Design review of a minibinder against a DUF403 domain-containing protein

The target is a DUF403 domain-containing protein from Actinomycetes, possibly a single domain of it, and the binder is a 64-residue helical minibinder.

Target sequence: MLARNAESLYWIGRYVERADDTARILDVTVHQLLEDSSVDPDVASRTLLRVLGIDPPARRLDVWSLTDIVAFSRDSGGNSIVDSISAARENARGAREVTSTEIWECLNTTYNALAERERAAKRLGPMSSCPTWRDARRCSPAWRIRR

Starting binder: MHFLFRLFSRDELAEFREFYRNSGNGEELKRFLRKVFEDNGRGPFLDHINIEALLELFLPFLAR

The two are predicted to dock like this:
């Protein structure tokens, strides 16, 4: 039982870290595409999807479609930001004995903020620099404990 | 303009550029990138990404 609880804390931390790292690379790539007109957005977008192991759609990609896929796709094979936060949240739900109320509420707040950000991104795009998905680290008390 | 500063420190970026200029060898560049991520506590991220594609994403900017 304690070993299963330690494993759940480990995976909560791993999925939160994955979401944060993915968000950092997405932010870097978005910044690049918006500031450097010499880079073909389709080429850069497809390269980032290959980095993350996400199958690209058949259509030509731009910074908006890249952001939508990396941040919000639920068919990403588990590699999108929302999929990583969902996996962390599922691990926390299954391990209520070791998941503090604070951790659980933080994961829920982050998950809900991603959903609201997804709606805004469909209207406004990634120009707001994606701060919501960067906040996923705040939900990692397990990371601080494991240090 | 220097998007890599959001992922790497200035010192790490300078080391990566020097390896790129001296190496020309993809394997050495991958080892260096792995070391940078591991030194920053991000080794597990490398386990689920395609590091060759990551180099391709960054190479146009390392050559500047």

The site is helical. Its nonpolar residues, including I25, V28 and V51, lie among the acids E17, D21 and D27 and the arginines R14, R18, R24, R50, R137 and R144. The binder meets it with helices 1, 4 and 5 and the loop joining the last two.

All structures and binding effects here are computed, not measured. Each design is made from the baseline, the best binder so far, and its swaps carry forward only if it improves on that baseline.

The first design combines F45→Q in helix 4 with A53→K, L54→Y and L57→I in helix 5, and is predicted to underperform the baseline by far. In the starting binder, F45 rests against target D21, T22 and I25, while the other three cover target T47, R50 and V51. No reliable pose emerges, possibly because polar groups now occupy positions that provided nonpolar packing.

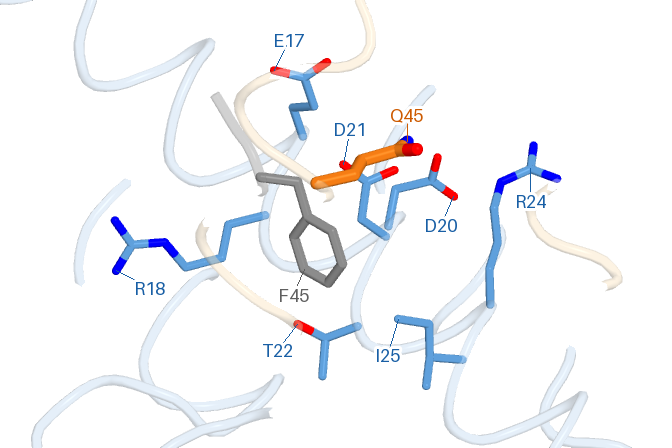
F45→Q overlaid on the earlier pose near target D21, T22 and I25, with the old side chain gray, the new one orange and target residues blue. In every panel, a dashed line is a polar contact in that particular model; the text goes by what most predictions agree on, which may be fewer bonds.

The predicted effect of F45→L with L57→V is to weaken binding sharply. Both side chains stay hydrophobic, yet the binder has no dependable placement. Size and shape may therefore matter against target I25, T47 or both.

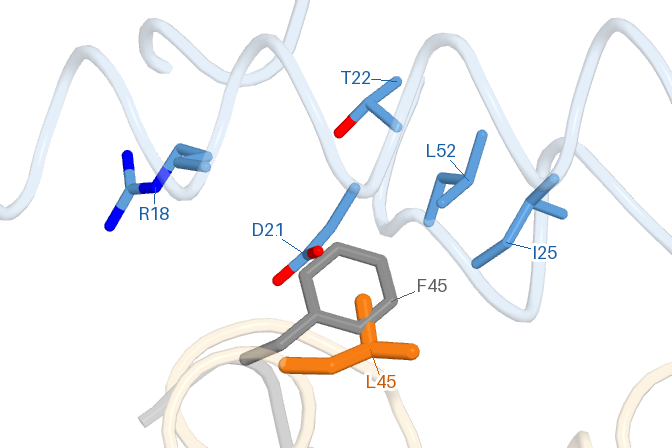
F45→L beside target D21, T22 and I25.

With F3→T in helix 1 and N50→Q in the loop, modelled binding is far down. Binder F3 originally touches target Q32, and binder N50 makes a backbone-to-backbone hydrogen bond with target V51. Glutamine could in principle keep that bond, but the new pose is too uncertain to tell.

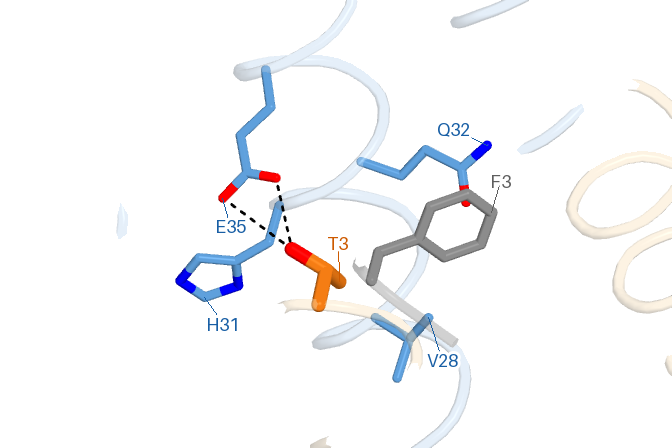
F3→T near target V28, H31 and Q32.

Carrying F45→M and A53→L, the binder is expected to underperform the baseline. Methionine keeps target D21 and I25 but loses T22, and leucine keeps target R50 but loses V51. The salt bridge from binder E56 to target R50 also goes, and a new contact between binder F58 and target V28 apparently does not compensate.

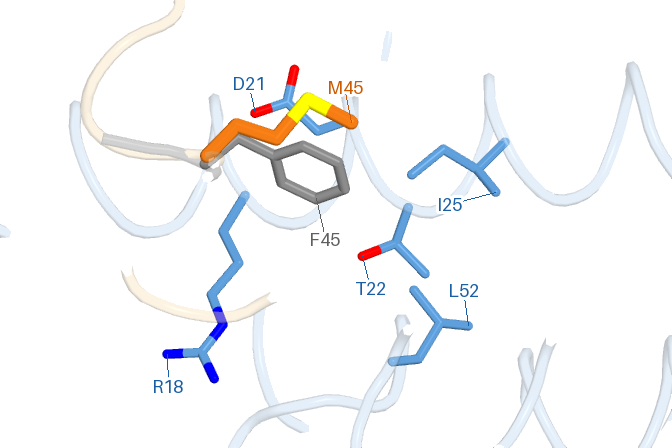
F45→M with target D21, T22 and I25.

What E56→S and F58→A in helix 5 do to predicted binding is weaken it greatly. Serine removes the charge that pairs with target R50, and no clear pose remains. Binder F58 has no steady target contact in the baseline, though its ring may support the binder's own fold.

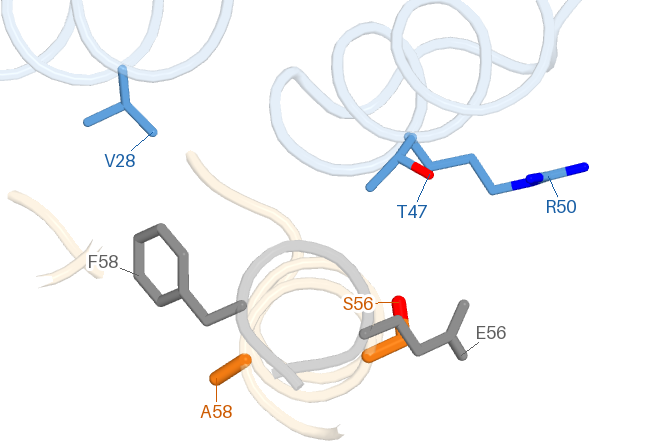
E56→S and F58→A near target V28, T47 and R50.

R6→I in helix 1, together with N50→Q, sends computed binding far down. Binder R6 forms a salt bridge with target D27 and a hydrogen bond to target H31, neither of which an isoleucine side chain can make. The pose is unresolved, as in the earlier design containing N50→Q, so either swap could be responsible.

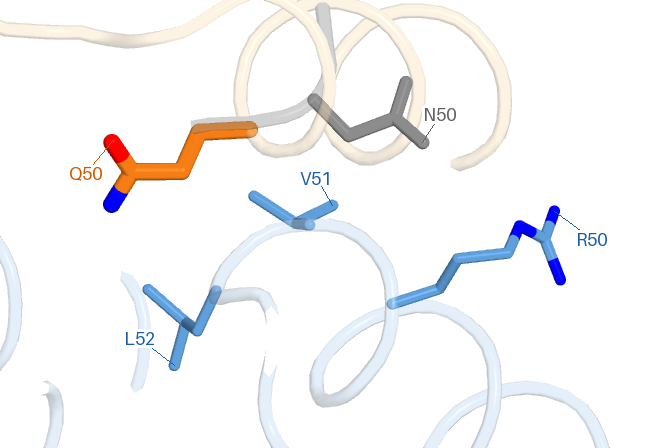
N50→Q overlaid on the earlier pose beside target R50, V51 and L52.

A design with R42→Q, L57→T, F61→L and R64→Y is predicted to fall far short of the baseline. The swaps remove the charges that link binder R42, in helix 4, to target E17, D20 and D21, and the binder's terminal R64 to target D36. They also shrink the side chains facing target T47 and Q32. With no trustworthy pose, these costs cannot be separated.

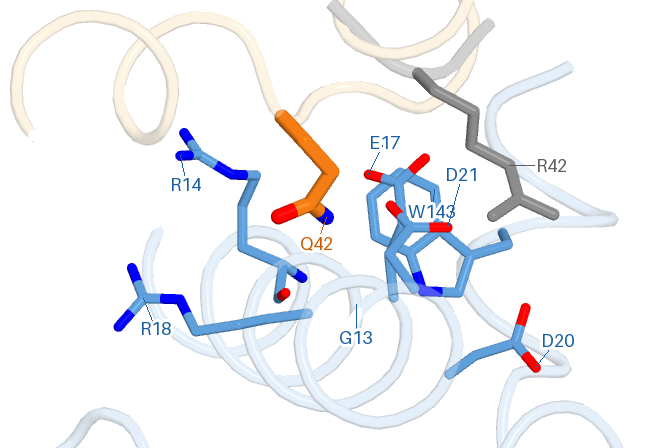
R42→Q overlaid on the earlier pose near target E17, D20 and D21.

Together, F3→Y, D47→N, A53→V and L57→S weaken modelled binding. The pose shifts, and binder position 3 moves from target Q32 to I25. Valine retains target R50 and V51, while binder position 47 has no steady contact before or after. Serine only grazes target T47 and binder E56 loses its salt bridge, both plausible contributors to the decline.

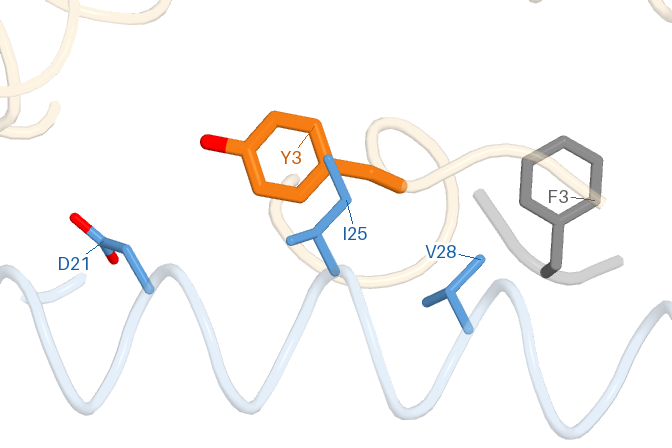
F3→Y near target D21, I25 and V28, with the old binder overlaid on the new pose.

With F45→W, D47→S, N50→F and L54→F, predicted binding drops steeply. Larger aromatics replace the binder residues that meet target D21, T22, I25 and V51. Crowding is a reasonable guess, but there is no settled pose to confirm it.

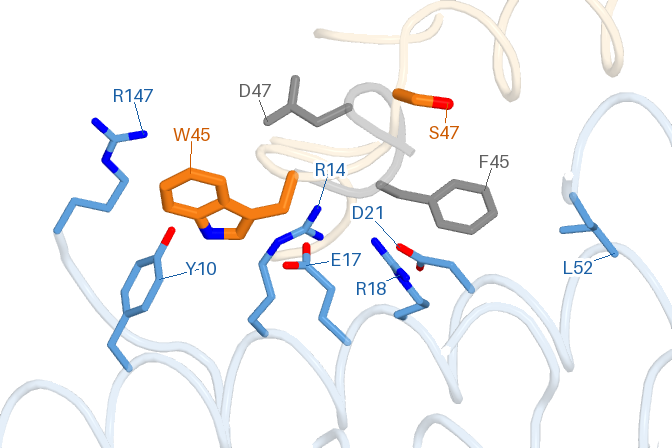
F45→W and D47→S near target R14, E17, R18 and D21.

The binder bearing R42→P and E56→T is computed to perform far below the baseline. It gives up charge pairing with both the acidic patch around target D21 and target R50, and cannot be placed reliably. Proline may also distort helix 4.

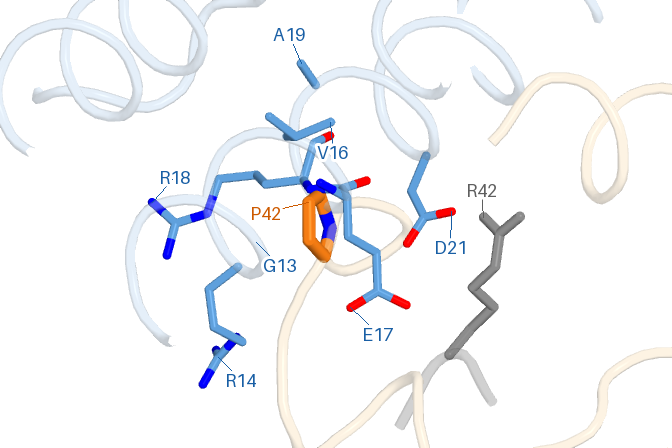
R42→P overlaid on the earlier pose near target R14, E17 and D21.

The expected effect of F3→V, N50→F, A53→T and R64→Q is much weaker binding. The original residues touch target Q32, R50, V51, D36 and S38, so several parts of the interface change at once. No convincing pose survives to show which change matters most.

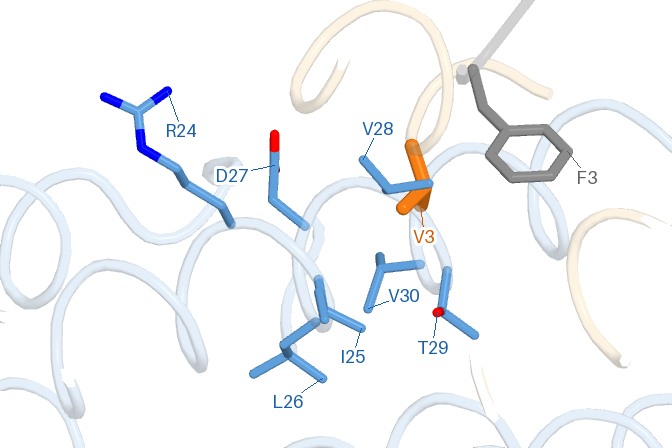
F3→V overlaid on the earlier pose near target I25, D27 and V28.

With R6→E and L7→F in helix 1, predicted binding is up. Binder position 6 trades target D27 and H31 for salt bridges with target R24 and R137, although it now sits near the like charge of D27. Binder L7 only brushes target I25 and V28, whereas phenylalanine lies against target R24 and I25. The new charge pairing and fuller packing together seem to outweigh a lost bridge between binder R42 and target D20. Both swaps enter the baseline.

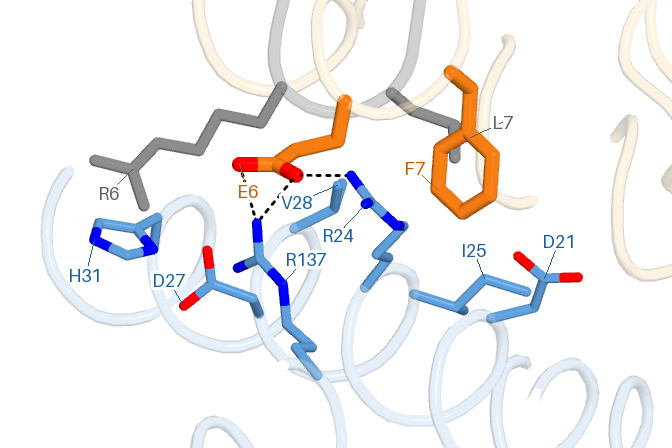
R6→E and L7→F among target R24, I25, D27 and R137.

Given F45→N, E56→D, L57→V and F61→S, the binder is predicted to underperform this new baseline by a wide margin. Asparagine replaces packing against target R18 and D21 with a hydrogen bond to target E17. Aspartate keeps its charge but loses target R50, perhaps for lack of reach. Valine moves from target I25 and T47 to T29 and Q32, and serine scarcely reaches target Q32, where the ring covered both V28 and Q32. New contacts form through binder D47, H48 and I49, but I49 leaves target V51 and binder R64 loses target D36.

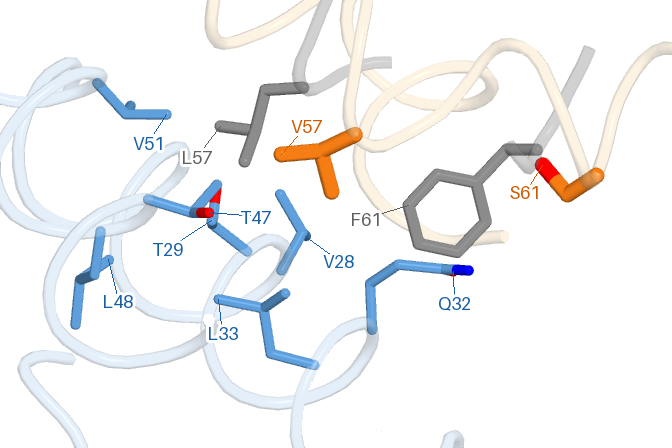
L57→V and F61→S near target V28, T29, Q32 and T47.

What R42→H and L46→V do to computed binding is leave it about as it is. Histidine exchanges a salt bridge with target D21 for hydrogen bonds and packing with target E17 and D21, and avoids the like charge of target R24. These effects may cancel. Binder position 46 makes no steady contact either way, and neither swap is kept.

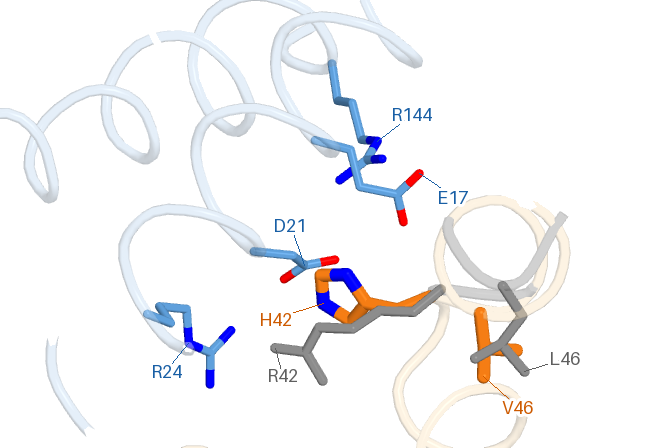
R42→H and L46→V with target E17, D21 and R24.

E6→M and A53→V take modelled binding far below the baseline. Methionine cannot form salt bridges with target R24 and R137, and valine adds bulk beside target R50 and V51. The pose becomes uncertain. An earlier design with A53→V still docked, which hints that the lost charge matters here.

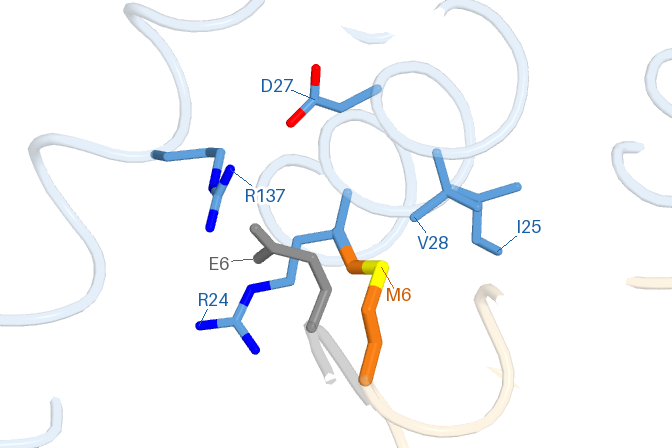
E6→M near target R24, D27 and R137.

With F3→V, P44→A, H48→S and F61→L, the binder is predicted to outperform the baseline. Valine keeps the contacts with target V28 and H31, and alanine the one with target R14. Serine preserves the hydrogen bond to target R18 without histidine's packing, while leucine holds target Q32 but releases V28. The contacts do not explain the gain. All four swaps carry forward.

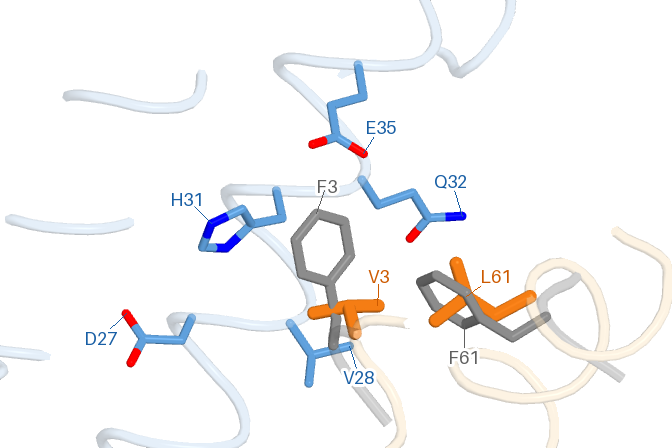
F3→V and F61→L beside target V28, H31 and Q32.

The combination of E6→Y, R42→V, N50→S and L61→F greatly weakens predicted binding. It removes the charges paired with target R24, R137 and D21, alters the loop at target V51 and restores a ring near target Q32. No firm pose results, and the missing salt bridges are a plausible cause.

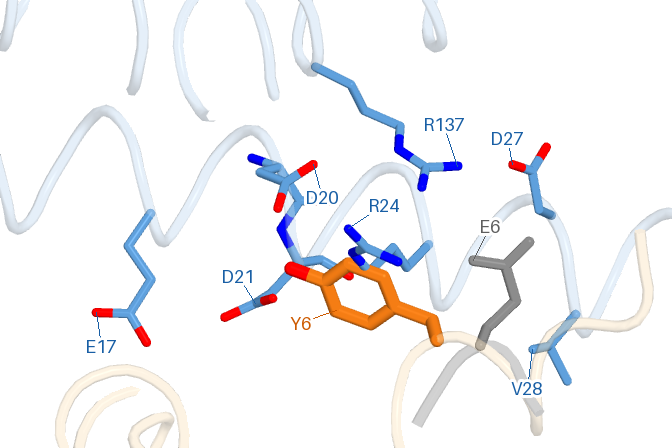
E6→Y overlaid on the earlier pose near target R24, D27 and R137.

The best design overall carries F3→V, R6→E, L7→F, P44→A, H48→S and F61→L. It is predicted to bind far better than the start, with a confidently modelled interface.

Final binder: MHVLFEFFSRDELAEFREFYRNSGNGEELKRFLRKVFEDNGRGAFLDSINIEALLELFLPLLAR

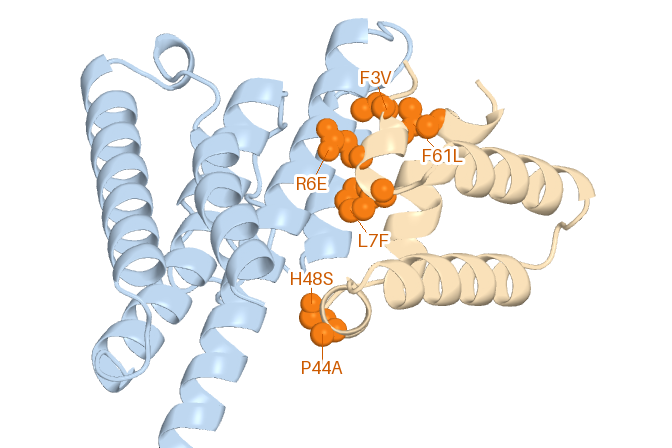
The final complex, with the target pale blue, the binder pale orange and side chains that differ from the start as orange spheres.

The predictions favor hydrophobic packing across target I25, V28 and V51, with polar partners for the surrounding charges. No swap was made alone, so each positional preference is an inference. In helix 1, they favor glutamate at binder position 6 for target R24 and R137, alongside phenylalanine at 7 for target R24, I25 and V28. In helix 4, they favor arginine or histidine at 42 facing target D21, phenylalanine at 45, and a hydrogen-bonding residue at 48 for target R18. Smaller side chains at binder positions 3, 44, 48 and 61 do well as a set.

Further along the binder, the predictions favor keeping I49, N50, A53 and L54 around target V51, E56 paired with target R50, and L57 against target T47. The changes to avoid are those that recur in designs predicted to bind less well: replacing binder F45, N50 or L57, enlarging A53 or L54, shortening or neutralizing E56, and leaving position 6 uncharged.